Interviewer: What is the target, and where does the binder sit?

Designer: It is the SF3 helicase domain of large T antigen from budgerigar fledgling disease virus. A helical minibinder of 79 residues lies against a patch of helices and neighbouring loops. Every structure and binding outcome here is a computed prediction, not a measurement.

Interviewer: The target sequence is: PDVDVIVDILQTMVKNPPKRRYYIFKGPVNTGKTTVAAAILALCTGASLNVNGTPDRLQFELGCAIDQFMVLFEDVKGTPEPDTNLPSGFGMVNLDNLRDHLEGSVPVNLERKHQNKVSQIFPPGIITMNNYVLPHTIQARARTLVNFKHIKVYAKALRNN

The starting binder is: PRVSEETFQAAYQAALADGYSEELARRLVALLRVFAAITAKGVARNGYPLDRDSPERKRWRREFIEVVDGMEAERRAKQ

Here is the predicted structure of the unmutated complex.
Amino acid sequence: PDVDVIVDILQTMVKNPPKRRYYIFKGPVNTGKTTVAAAILALCTGASLNVNGTPDRLQFELGCAIDQFMVLFEDVKGTPEPDTNLPSGFGMVNLDNLRDHLEGSVPVNLERKHQNKVSQIFPPGIITMNNYVLPHTIQARARTLVNFKHIKVYAKALRNN
Amino acid sequence: PRVSEETFQAAYQAALADGYSEELARRLVALLRVFAAITAKGVARNGYPLDRDSPERKRWRREFIEVVDGMEAERRAKQ
């Protein structure tokens, strides 16, 4: 159910535990995943990060997480699933290389533009994605995978379970 | 942007739809409102949403855990 997921997410964001502290919101556009993620981000006043860019931009994007309660990795791109007609991207590879950030067991070096590096435990958060292949290594680090479908279908499926 | 009243009402209705008592649903939403208020105050004062170790956050966390425990107890009672 939707409320139990939201409660679990907030508990995780508050506790900032090591391991299994990321939630994956997966589904096509117009399924409510972005709206729900945005509501949680607004509640926490977290940072929205774009990991689909170049390595140089990634370093400074990650710096936006300094002193943030949570992060949102928005619209992460990768290898499209069959018959989805989605553009390919390297965001999923970039995330896969951020093991220490996602795991939250050790501090990582973060850098704001024109400032010295800061060492912090990277915050927990949410990853939103379309129907891209989800690497097993990223899924293993996630606490919960939430599949978003058309709102009507999603609500019916929850009621029947 | 500020969390809308519609969002809080939706959380209340979702808790009722999931079968939780009206009392628990009210307590949950009240704590969500306090969460948003603590966060907004932090941003206004410091430019950041959070010190996780502030007395306000620690108190909120304790009360939130109590609500979560109550939700689990209500789920078990229905089995």

Each mutant alters the current lead, initially this binder, and is compared with it. What does F35L do?

Designer: It ranks about the same and is not kept. In binder helix 2, F35 touches target V14, L43, C44 and F69, while the smaller leucine reaches only L43. New contacts elsewhere, including binder A15 against target V3, may compensate.

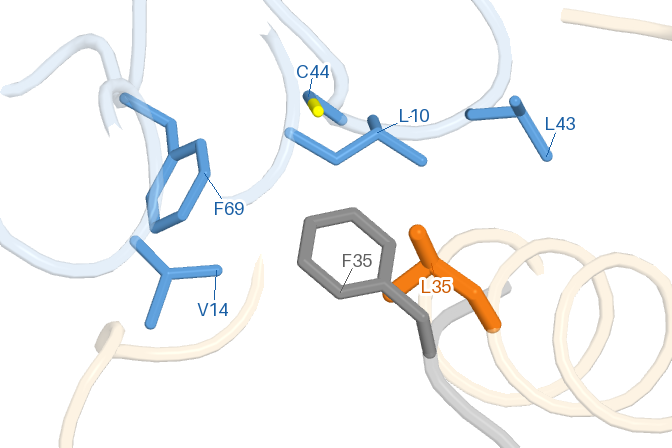
F35L, with the old side chain gray, the new one orange, and target L10, V14, L43, C44 and F69 blue. Only one of the repeated predictions is pictured each time, with dashes for its possible hydrogen bonds; only those that persist from model to model count as bonds in the text.

Interviewer: What about V68L with K78R?

Designer: Computed binding goes down. Both sit in helix 3, where V68 grazes target V7 and Q11 and K78 has no lasting partner. The mutant cannot be placed reliably on the target, so its contacts are unknown.

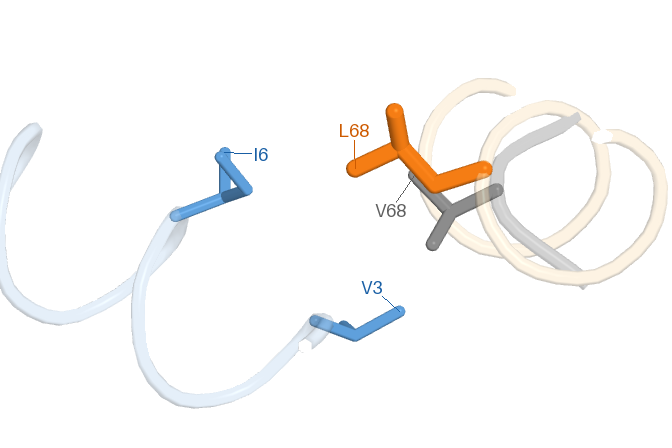
V68L near target V3 and I6, with the old binder overlaid on the new pose.

Interviewer: And V68L with A15L?

Designer: That pair underperforms in silico. A15, in helix 1, only brushes target V3. Both mutations add hydrophobic bulk, but the resulting pose is too uncertain to show where it goes.

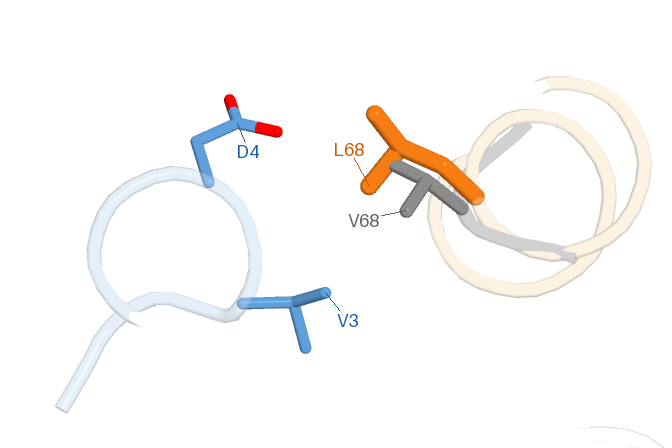
V68L near target V3 and D4, with the binders superimposed.

Interviewer: How does V68L fare alone?

Designer: It ranks lower, again without a dependable pose. Replacing this lightly engaged valine is enough to hurt the starting design, so the companion mutations need not be to blame.

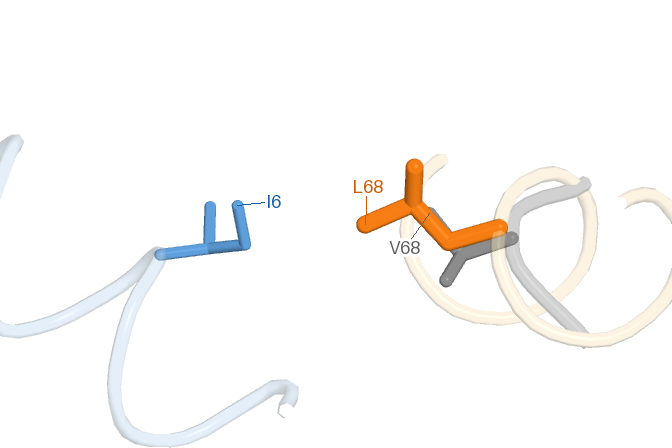
V68L beside target I6, with the binders superimposed.

Interviewer: What happens with M71I?

Designer: The modelled interface deteriorates. M71, in helix 3, rests against target V7. A stiffer, branched isoleucine may lack methionine's reach, though the mutant's placement is too doubtful to confirm that.

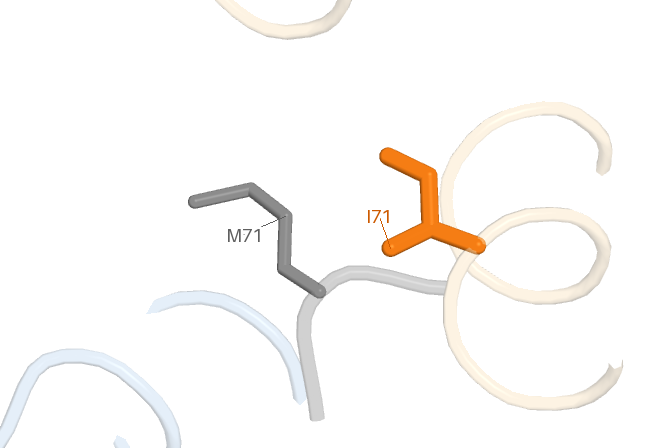
M71I in an overlay of the binders, with no target residue close enough to draw.

Interviewer: And N46R together with V68L?

Designer: The combination is predicted to be damaging. N46, in helix 2, has no consistent target contact, and no trustworthy pose emerges for the mutant. Arginine there does not rescue V68L.

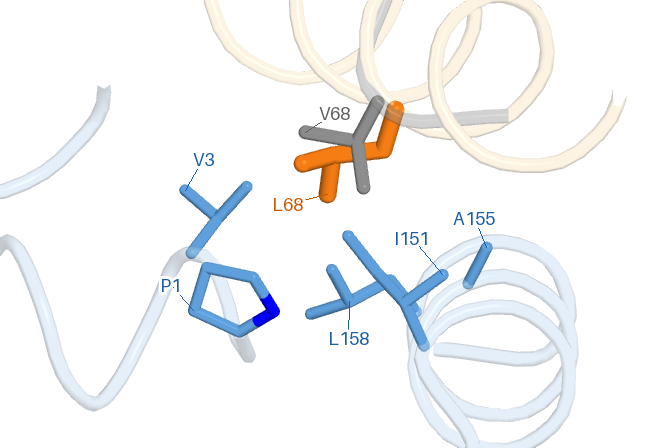
V68L in overlay, with target P1, V3, I151, A155 and L158.

Interviewer: What does Y20H do?

Designer: It is predicted to be tolerated, but the current lead stays. This loop tyrosine hydrogen-bonds to target D4. Histidine can also form hydrogen bonds, but its placement is unresolved, so contacts cannot explain the tie.

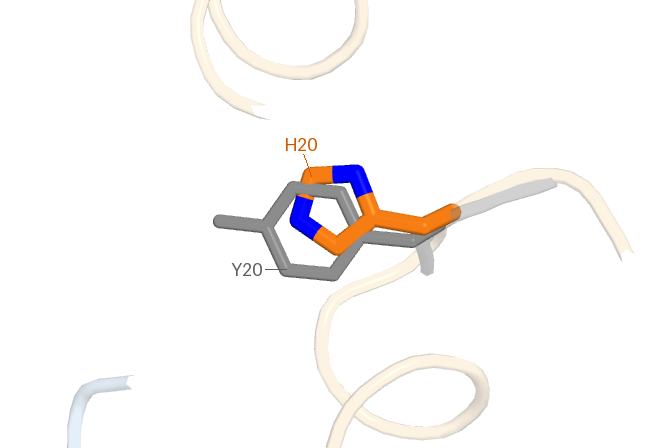
Y20H in overlay, with no target residue within drawing range.

Interviewer: How about A11W with D18F?

Designer: It probably ranks lower and is set aside. In helix 1, A11 skims target V3, and D18 skims target P1, D2 and V3. Two aromatic rings might crowd that spot, but the pose is unreliable and neither mutation is isolated.

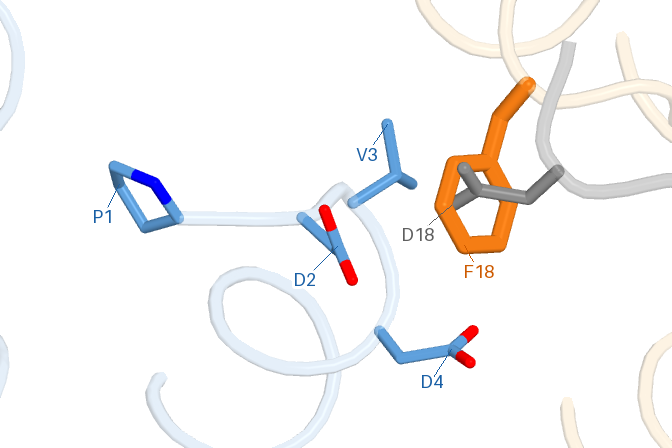
D18F with target P1, D2, V3 and D4.

Interviewer: And L28V?

Designer: Computed binding falls. L28, in helix 2, leans on target V7, and the shorter valine may not span the gap. Without a credible mutant pose, that remains an inference.

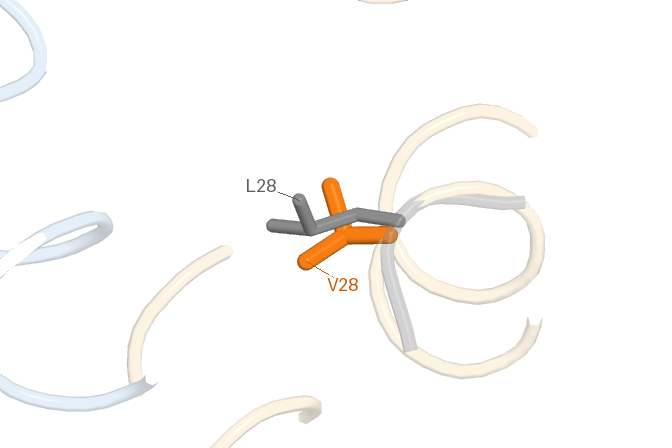
L28V in overlay, with no target residue near enough to show.

Interviewer: What about F35L, R57Y, F64M and V68L together?

Designer: This mutant ranks far higher and becomes the current lead. The pose shifts. In helix 3, F64 had covered target V7 and Q11; now L68 covers those and target L10, while M64 meets target V14. Binder L35 keeps target C44 and F69 but gives up V14 and L43. Binder Y57 only grazes target V14 and F69, whereas R57 packed against F69. In helix 1, T7 and A11 gain target L43.

Since F35L alone is neutral and V68L alone is damaging, the mutations seem to depend on one another. Perhaps a flexible methionine at 64 makes room for leucine one turn along, but no single mutation can take the credit.

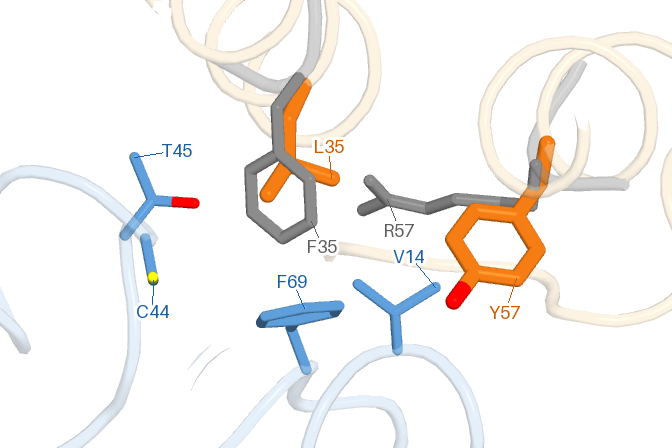
F35L and R57Y in overlay, with target V14, C44, T45 and F69.

Interviewer: What does F8Y do on that background?

Designer: The modelled interface improves slightly, and the mutation is carried forward. Either ring in helix 1 lies against target L43. A hydrogen bond appears elsewhere, between binder E72 and target Q11, but the local contacts do not explain the gain.

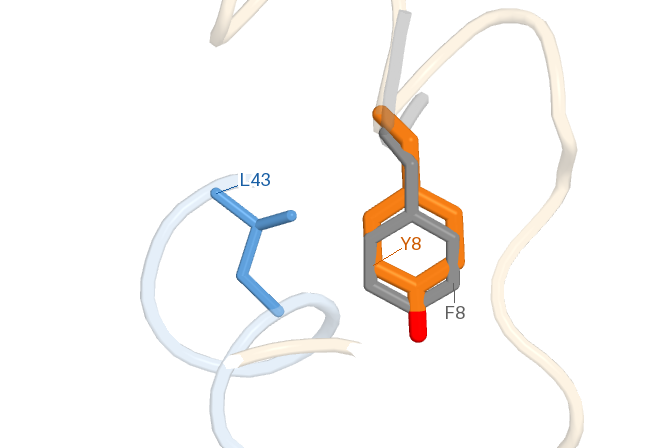
F8Y beside target L43.

Interviewer: How about D18M, Y48R, P49R and R61L?

Designer: Computed binding drops sharply. Binder D18 hydrogen-bonds to the backbone of target D2 and V3, and binder R61 to that of target V14 and K15. Their hydrophobic replacements keep some packing but lose those bonds. In the binder loop, R48 trades packing against target D67 for a backbone hydrogen bond to target Q68. Binder R49 gains a salt bridge with target D67 but sits near the similarly charged target R112. Lost bonds and repulsion plausibly outweigh the gains.

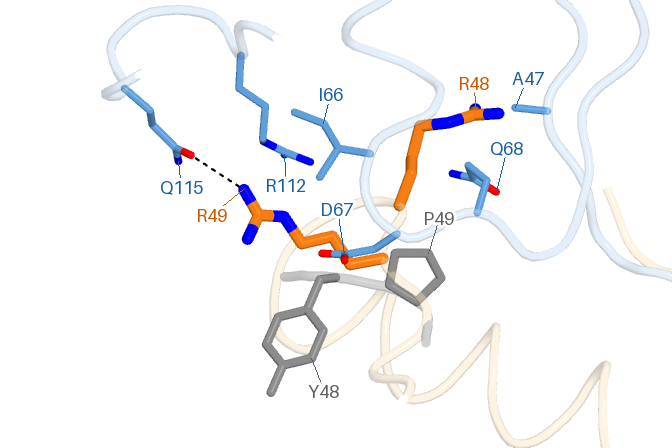
P49R and Y48R with target I66, D67, Q68, R112 and Q115.

Interviewer: And R2G?

Designer: The ranking hardly moves, so the current lead stands. Neither residue at this loop position holds a contact with the target, which likely explains the indifference.

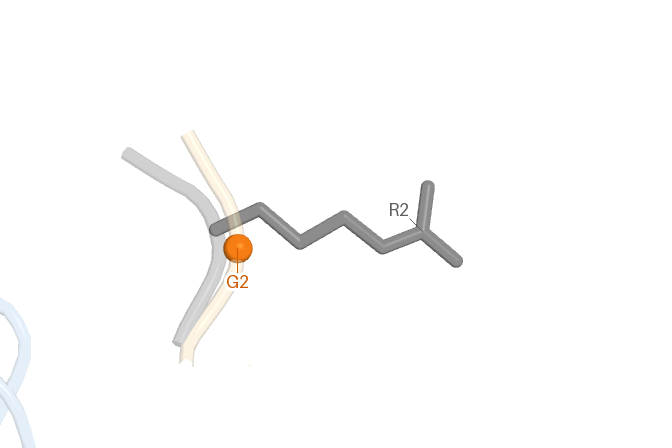
R2G, with no target residue close enough to draw.

Interviewer: What comes of V3D, T7Y, P49L and R52V?

Designer: Together they underperform badly in silico. Binder V3 rests on target L43, a contact that aspartate abandons. Binder R52 hydrogen-bonds to the backbone of target Q68 and F69, which a valine side chain cannot do. Binder Y7 adds target A39 and A42 to its L43 contact, while binder L49 keeps target D67 but loses Q68. The losses at loop positions 3 and 52 are plausible causes, though neither is isolated.

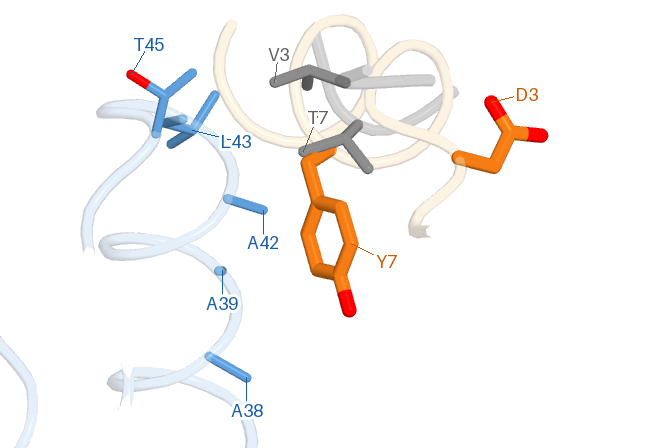
T7Y and V3D with target A38, A39, A42, L43 and T45.

Interviewer: What about A11L with A15L?

Designer: Computed binding goes up slightly, making this the current lead. In helix 1, L15 settles against target V3, which alanine only brushed, although L11 touches target L43 more lightly than A11 did. Binder A14, Y20 and L28 gain packing on target V3, V7 and L10, respectively. Fuller coverage of that hydrophobic helix face may account for the edge.

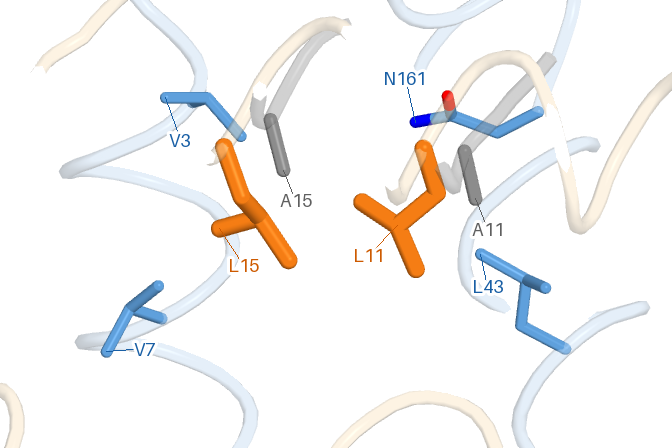
A11L and A15L with target V3, V7, L43 and N161.

Interviewer: And N46R by itself?

Designer: It ranks about level and is not retained. Unlike asparagine, the arginine reaches target D67 and forms a salt bridge, but binder T39 and Y57 lose packing on target T45 and F69, respectively. These changes may cancel out.

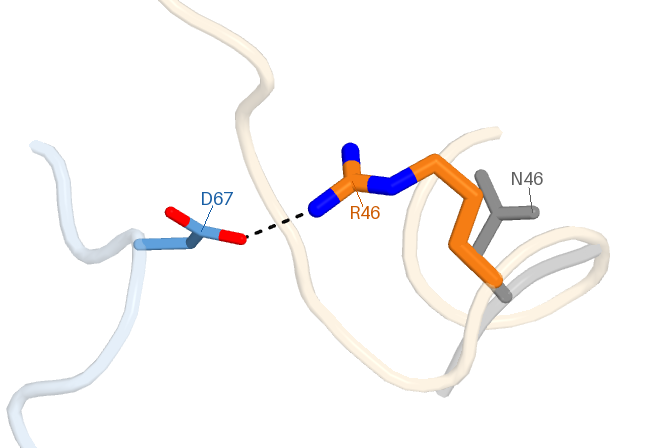
N46R beside target D67.

Interviewer: What does L50R do?

Designer: It is predicted to be damaging. This loop leucine lies against target F69, and its backbone hydrogen-bonds to that of target D67. Arginine makes hydrogen bonds to target T45 and the D67 backbone, but both it and binder L35 lose F69. Polar contacts seem a poor exchange for covering that aromatic ring.

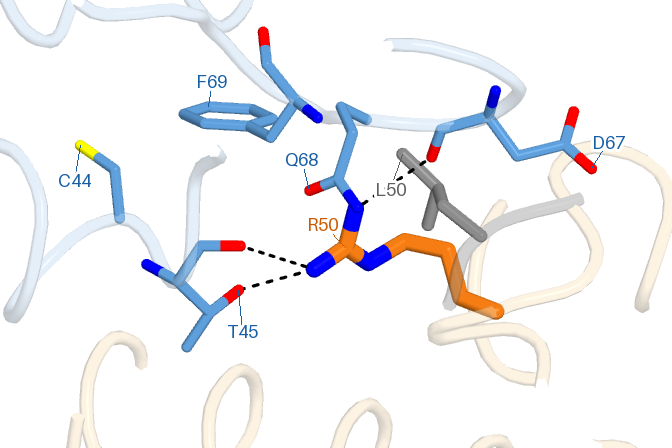
L50R with target C44, T45, D67, Q68 and F69.

Interviewer: Which design ranks highest overall?

Designer: The one carrying F8Y, A11L, A15L, F35L, R57Y, F64M and V68L. It ranks far above the start, with a confidently predicted interface.

Its sequence is: PRVSEETYQALYQALLADGYSEELARRLVALLRVLAAITAKGVARNGYPLDRDSPEYKRWRREMIEVLDGMEAERRAKQ

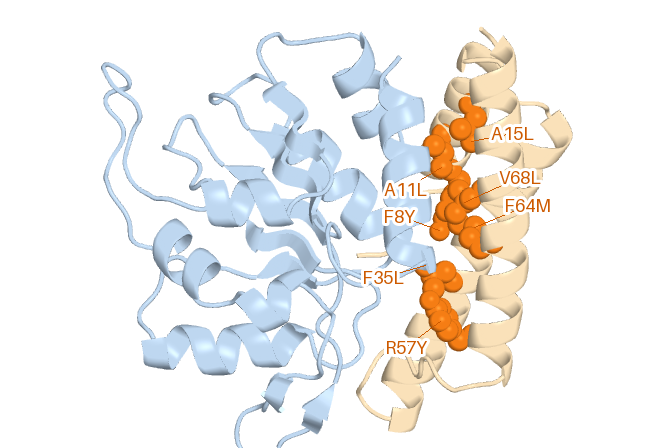
The whole final complex, with the target pale blue, the binder pale orange and side chains that differ from the start as orange spheres.

Interviewer: So what does this target want from a binder?

Designer: The predictions favor hydrophobic cover for two patches. Target V3, V7, L10 and V14 take leucines at binder positions 15, 28, 32 and 68, and methionines at 64 and 71. Target L43, C44 and F69 take aliphatic and aromatic side chains: binder V3, Y8, L35, L50, Y57 and W60.

Around these patches, they favor polar partners: binder R52 and R61 bonding to the target backbone, binder Y20 to target D4, and binder D69 and E72 to target Q11.

They disfavor valine at binder position 28 and isoleucine at 71, at least in the starting design, as well as arginine at 50 and combinations that strip away hydrogen bonds to the target backbone. An added salt bridge to target D67 brings no clear predicted benefit. Neighbouring side chains are best judged together, since binder L68 is favored only in the company of the changes at 35, 57 and 64.